# Substitutions in a minibinder against the ISRm10-1 transposase OrfA protein

A site that mixes small nonpolar patches with charged side chains poses a chemical problem: a binder must cover the patches while compensating any polar groups it removes from water. The target here, the OrfA transposase protein of insertion sequence ISRm10-1 from Alphaproteobacteria, presented such a surface to an 87-residue helical minibinder.

Target sequence: MGQALSDDLRIRVLKASAAGMSARQAAARFGVGISTAIRWIARAKEGELTPRPQGWRRPSAVDAHEEFVVALIEERKDVTLDEMVQRLSVERQVKISRSALGAWLRGRGWTFKKRPHTHWSKTGRMS

Starting binder sequence: HFYRFYREFYIDIQTFRLAFEKDKDELSIAELEEILRDLIRQAREYRRRMEELDLSDEEREEVENLLEMARELMREIRRQIRRKRAQ

This is the structural model for those sequences.
Amino acid sequence: MGQALSDDLRIRVLKASAAGMSARQAAARFGVGISTAIRWIARAKEGELTPRPQGWRRPSAVDAHEEFVVALIEERKDVTLDEMVQRLSVERQVKISRSALGAWLRGRGWTFKKRPHTHWSKTGRMS
Amino acid sequence: HFYRFYREFYIDIQTFRLAFEKDKDELSIAELEEILRDLIRQAREYRRRMEELDLSDEEREEVENLLEMARELMREIRRQIRRKRAQ
């Protein structure tokens, strides 16, 4: 009884979320707590992301700020890791070590070149 | 093992972030506080599970980066609560 009703509510919440409804809207519509809706949505997403055969990178604190990091490089191709770490901390409130940011950039195909001048360069990368 | 743990934690953080950002201005203080409490509880649980795993230094750094992502979201939610209380 309770499990059958809970499964029905979960399916309705998930369908509403897939149709573009926020977790708040779905929770309100079906009379569940917002944290319950978030939990159901997260578990459904996990089930959709089965082992990935290609393209997967480990998620990072910087993932949500990729456009910001790329913009820093586009403004100055000689921007240093230390400068980017500082800008991420100050402007985006993201704390990440210099080495972790370097690994993140390398994982996305960026390399820091010394010749003819110091600069970031983008290369194609297959994962 | 580690990859399943990491993916699970990441998806949780991103689902909390989407829930917060999609209705940021419409979320009540009570809803924001519920989201914040659950995010804190989940991050604490993931830290506990991390400590039970025999992680390499690289793997530990990766999980610490996820914990920082969660803490940033907590800060954003706290800022929004303060804004709403000031209205």

All structures and binding effects were predicted by computation, and none was measured. Each design was compared with the current lead, initially the starting binder. Target residues are labelled as such, and all others belong to the binder.

## Tryptophan in place of Asp23

Predicted affinity with tryptophan in place of Asp23 was lower, and the substitution was dropped. The helix 1 aspartate had hydrogen-bonded to target Ser22 and formed a salt bridge with target Arg24. The variant could not be placed reliably, but a bulky, neutral indole probably suited these polar partners poorly.

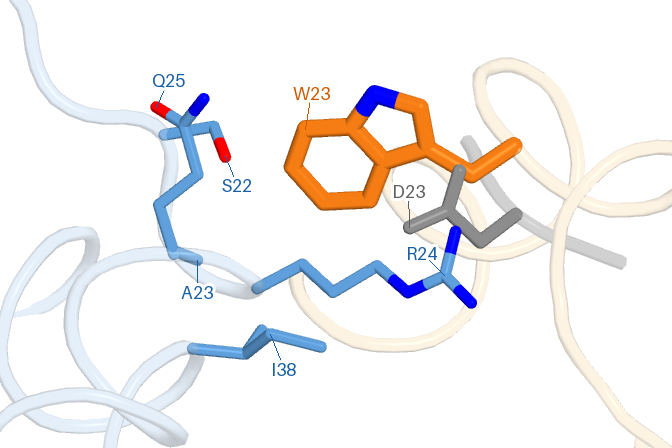
Tryptophan in place of Asp23 near target Ser22 and Arg24, with the old side chain gray, the new one orange and target residues blue. Dashes in these pictures mark polar contacts in a single prediction; the text goes by what most predictions agree on, which may be fewer bonds.

## Serine in place of Glu8, aspartate in place of Glu62

Introduced together, these substitutions strengthened predicted binding, and the design became the current lead. In helix 1, Glu8 had lain close to the like-charged target Glu46, whereas serine hydrogen-bonded to it, plausibly relieving repulsion. In helix 3, Asp62 preserved a salt bridge to target Arg58.

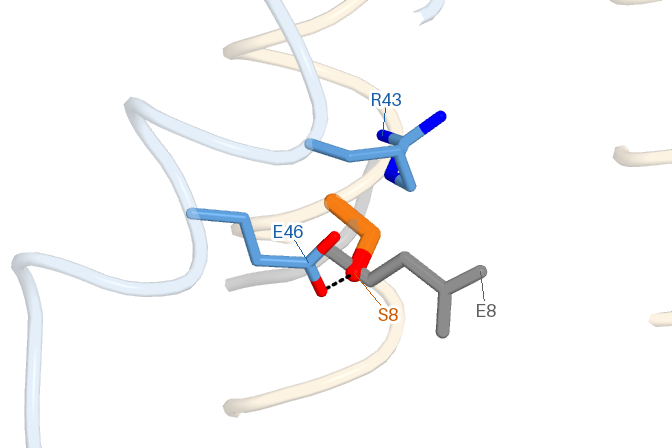
Serine in place of Glu8, with target Arg43 and Glu46.

## Glutamate in place of Ser8, alanine in place of Glu72

In the model, this pair appeared to weaken binding, and it was set aside. Restoring glutamate removed the hydrogen bond to target Glu46. Position 72 in helix 3 made no lasting contact in either form, so position 8 was the likelier cause.

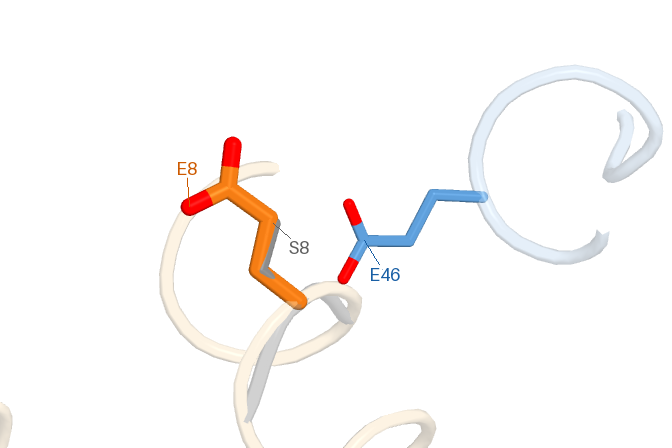
Glutamate in place of Ser8 beside target Glu46, with the old binder overlaid on the new pose.

## Arginine in place of Glu31, glutamine in place of Glu58

These substitutions amounted to a large loss for predicted binding and were discarded. Glu31 in helix 2 had formed a salt bridge with target Arg24, while Glu58 in helix 3 had no consistent partner. No dependable pose emerged, although setting one arginine against another offered a plausible explanation.

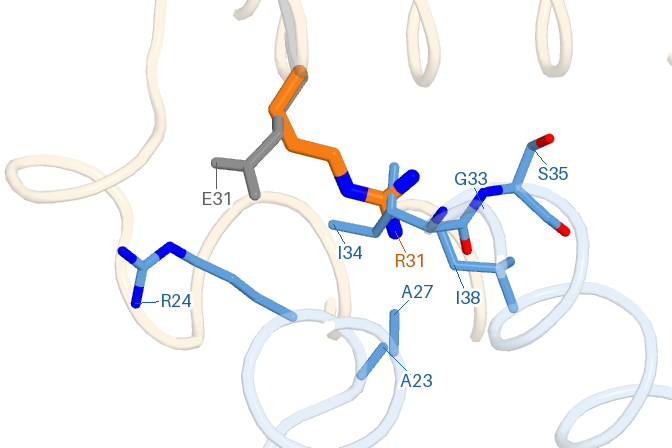
Arginine in place of Glu31, overlaid on the earlier pose near target Arg24 and Ile34.

## Lysine in place of Phe16

Computed affinity with lysine in place of Phe16 was essentially unchanged, so the current lead stood. The helix 1 phenylalanine had rested against target Ile38, which lysine only grazed. The ring seemed dispensable, though new contacts elsewhere may have compensated.

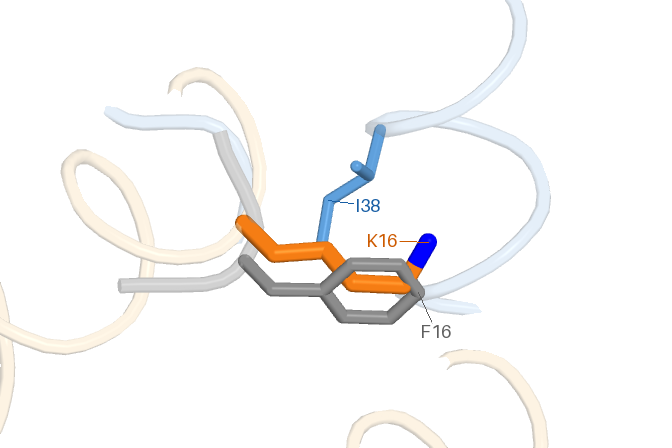
Lysine in place of Phe16, with target Ile38.

## Phenylalanine in place of Leu27

Placed in the current lead, phenylalanine scarcely altered predicted binding and was not retained. This loop position kept its contact with target Arg24 and also reached target Ile34. The added packing may have been offset by losses elsewhere, including the Glu31 salt bridge.

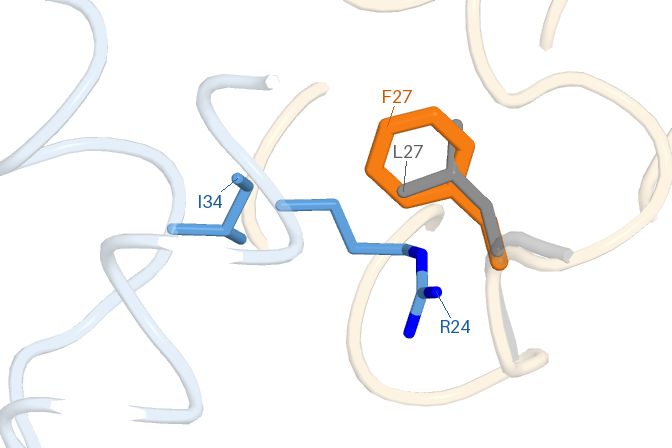
Phenylalanine in place of Leu27 near target Arg24 and Ile34, with the old binder overlaid on the new pose.

## Glutamate in place of Leu18

The modelled binder appeared to bind better with glutamate in place of Leu18, and this design became the current lead. Leucine in helix 1 had only brushed target Lys45. Glutamate formed a salt bridge with it, apparently turning a marginal contact into a useful charge pair.

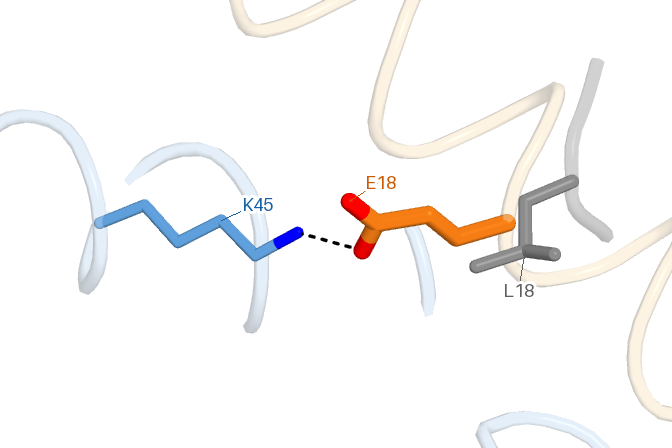
Glutamate in place of Leu18, with target Lys45.

## Valine in place of Met69, lysine in place of Arg75

This helix 3 pair proved roughly neutral for predicted binding and was not kept. Position 69 exchanged packing against target Ala61 for target Ser60, and Lys75 gained a hydrogen bond to the backbone of target Gln93. The rearrangement brought no evident net benefit.

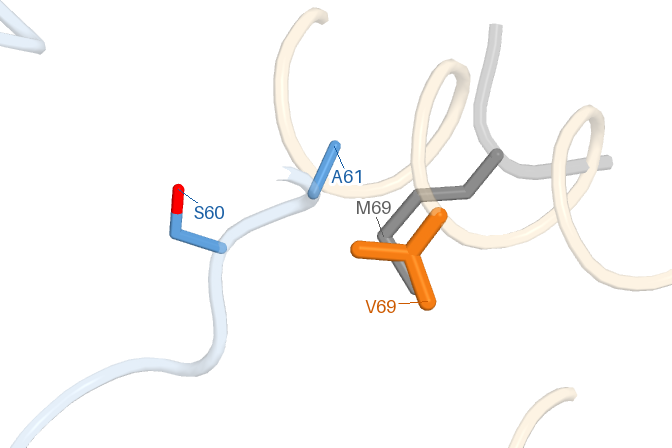
Valine in place of Met69, with target Ser60 and Ala61.

## Serine in place of Thr15, phenylalanine in place of Tyr46

Predicted affinity after these substitutions was far lower, and both were rejected. Thr15 in helix 1 had nestled against target Ile38, Ile41 and Ala42 and hydrogen-bonded to target Lys45. Serine made only glancing contacts, and the pose shifted. Losing the threonine methyl group probably mattered, but position 46 in helix 2 also lost a faint contact with target Arg43.

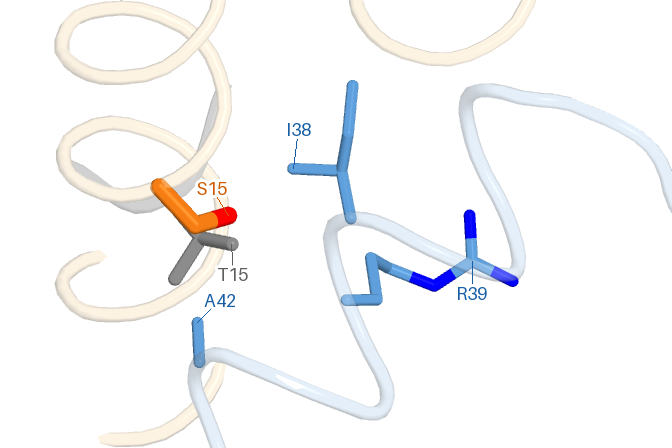
Serine in place of Thr15 near target Ile38, Arg39 and Ala42, with the old binder overlaid on the new pose.

## Phenylalanine in place of Tyr6, lysine in place of Glu61

Added to the current lead, this pair left computed binding about the same and was not adopted. Phe6 in helix 1 still lay against target Arg58 and Pro59 but lacked the hydrogen bond to the latter's backbone. Position 61 in helix 3 lost its hydrogen bonds to target Ser97. These bonds seemed to contribute little.

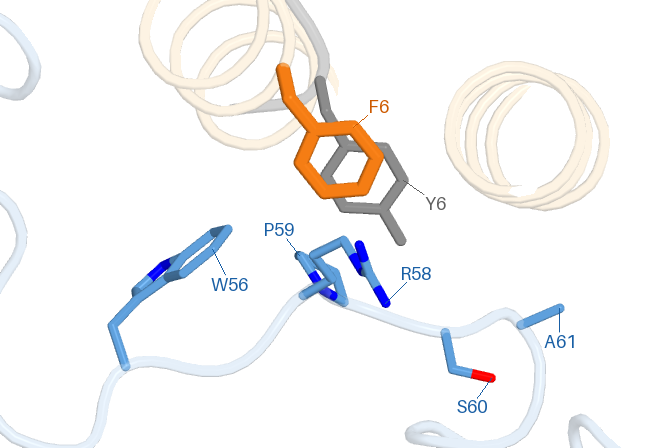
Phenylalanine in place of Tyr6, with target Trp56, Arg58 and Pro59.

## Arginine in place of Ile11

In the model, arginine appeared to make binding far worse, so isoleucine stayed. Ile11 in helix 1 had packed against target Ala42, Lys45 and Glu46. The variant had no reliable pose, but the result suggested that a long, charged side chain could not replace compact nonpolar packing.

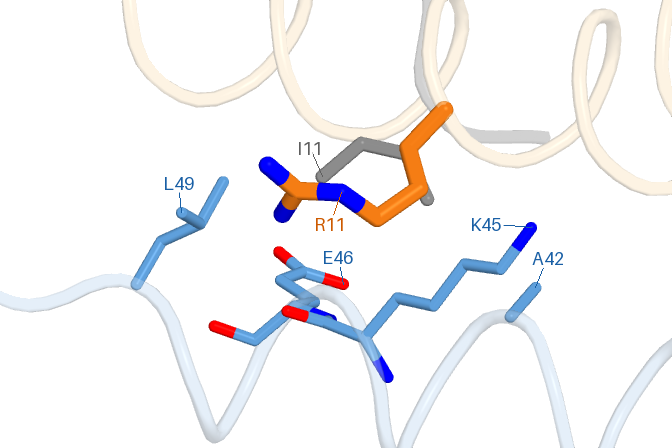
Arginine in place of Ile11, overlaid on the earlier pose near target Ala42, Lys45 and Glu46.

## Glutamate in place of Asp23, aspartate in place of Asn65

These substitutions made little difference to predicted binding and were not carried forward. Although the pose shifted, Glu23 kept the hydrogen bond to target Ser22 and formed a salt bridge with target Arg24, suggesting that either carboxylate could serve. In helix 3, position 65 lost its contacts with target Lys95 and Ile96.

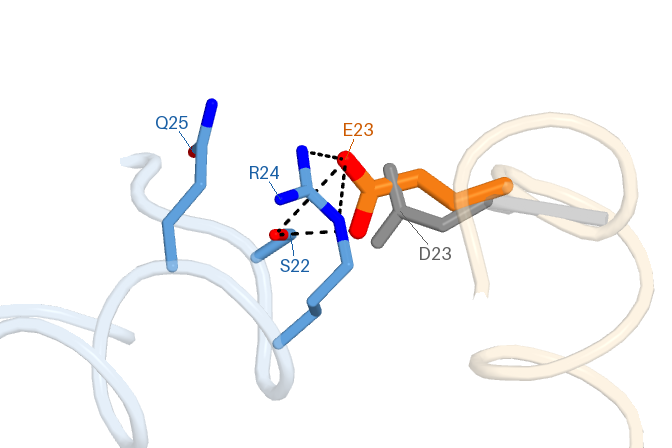
Glutamate in place of Asp23 near target Ser22 and Arg24, with the old binder overlaid on the new pose.

## Histidine in place of Asp23, tryptophan in place of Tyr46

Computed affinity with this pair fell sharply, and the current lead remained. Asp23 had engaged target Ser22 and Arg24, whereas Tyr46 had hardly reached target Arg43. Removing the carboxylate was a likely cause, but the pose was uncertain and an effect of the larger tryptophan could not be excluded.

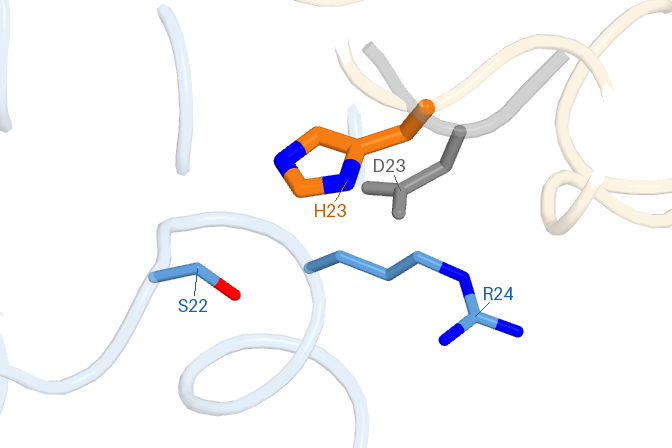
Histidine in place of Asp23, with target Ser22 and Arg24.

## Serine in place of Lys22, methionine in place of Asp23

Built into the current lead, these neighbouring substitutions severely impaired predicted binding and were dropped. Lys22 had hydrogen-bonded to the backbone of target Gly20, and Asp23 to target Ser22. No trustworthy pose resulted, and the loss of either bond, or both, could have been responsible.

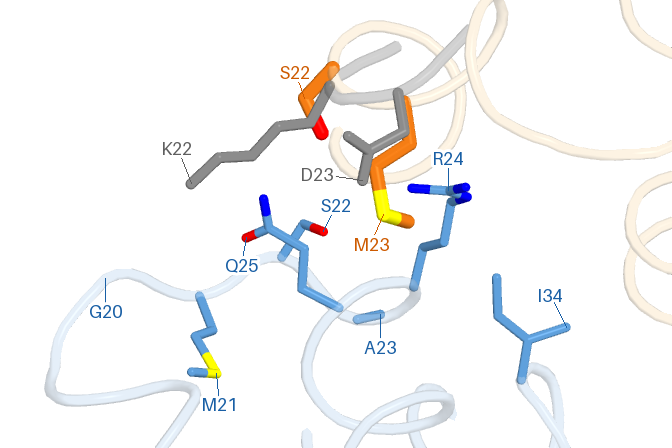
Serine in place of Lys22 and methionine in place of Asp23, overlaid on the earlier pose near target Gly20, Ser22 and Arg24.

## Phenylalanine in place of Arg7

The modelled binder appeared no better or worse with phenylalanine, so arginine was kept. Arg7 in helix 1 had touched target Leu49 and hydrogen-bonded to the backbone of target Thr50. The ring contacted target Glu46, Leu49, Pro51 and Trp56, but the lost hydrogen bond and reduced Ile11 packing may have cancelled any benefit.

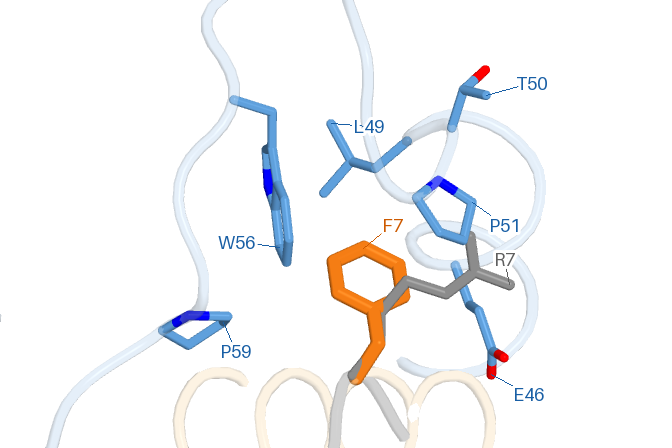
Phenylalanine in place of Arg7, with target Glu46, Leu49, Pro51 and Trp56.

## Lysine in place of Tyr10, tyrosine in place of Thr15

This helix 1 pair was a large loss for predicted binding and was rejected. Position 10 lost its packing against target Pro59. In a shifted pose, Tyr15 touched target Ala42 and Lys45 but no longer target Ile38 or Ile41. The ring may have been too large, although neither substitution was tested alone.

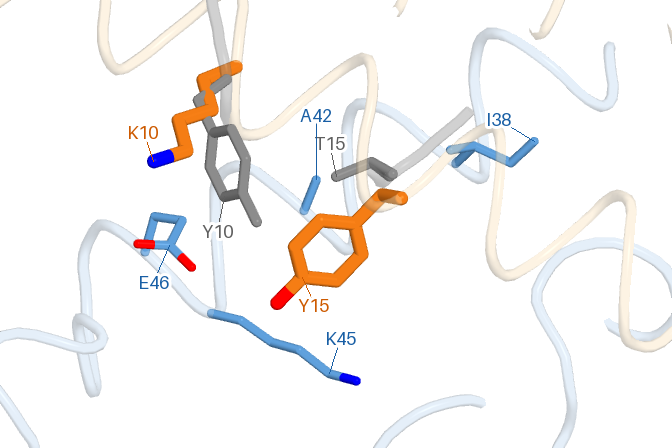
Lysine in place of Tyr10 and tyrosine in place of Thr15, with target Ile38, Ala42 and Lys45 and the old binder overlaid on the new pose.

## Leucine in place of Asp12, valine in place of Phe16

Predicted affinity after these helix 1 substitutions was higher, and the design became the current lead. Position 12 gave up a salt bridge to target Arg43 and only skimmed target Ala42, while Val16 scarcely reached target Ile38. These contacts did not explain the gain, though a new salt bridge between Asp38 in helix 2 and target Arg39 may have contributed.

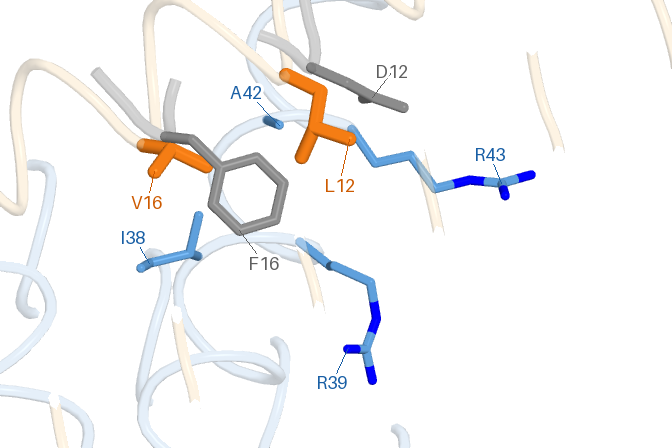
Leucine in place of Asp12 and valine in place of Phe16, with target Ile38, Arg39, Ala42 and Arg43.

## The design carrying Ser8, Leu12, Val16, Glu18 and Asp62

This design was the best overall, with a confidently modelled interface and far better predicted binding than the starting binder.

Final binder sequence: HFYRFYRSFYILIQTVREAFEKDKDELSIAELEEILRDLIRQAREYRRRMEELDLSDEEREDVENLLEMARELMREIRRQIRRKRAQ

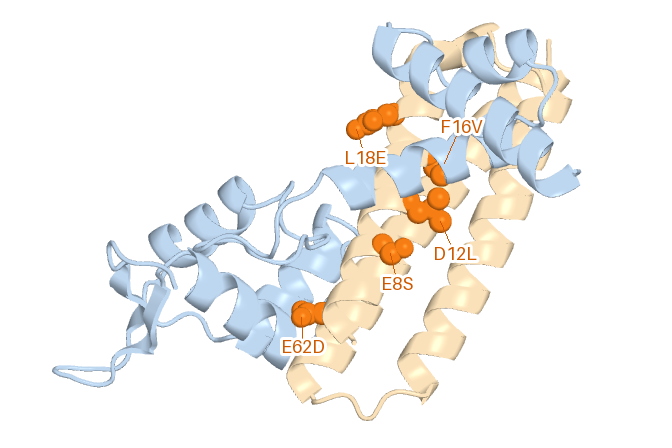
The final complex, with the target pale blue, the binder pale orange and side chains that differ from the start as orange spheres.

The predictions favored compact packing along the target helix spanning Ile38 to Glu46, supplied by nonpolar Ile11 and small, branched Thr15. Ala19, Glu34 and Ile35 extended the interface but were never varied. Around this core, the favored side chains were polar and complementary: serine at 8 for target Glu46, glutamate at 18 for target Lys45, lysine at 22 for the backbone of target Gly20, and carboxylates at 23 and 31 around target Arg24.

Designs with arginine at 11 or 31, glutamate at 8, serine or tyrosine at 15, or no carboxylate at 23 were predicted to bind worse, though most of this evidence came from paired substitutions. Extra aromatic packing at 7 or 27 brought no computed gain. Overall, the predictions favored preserving the close fit at 11 and 15 and matching the charges around it.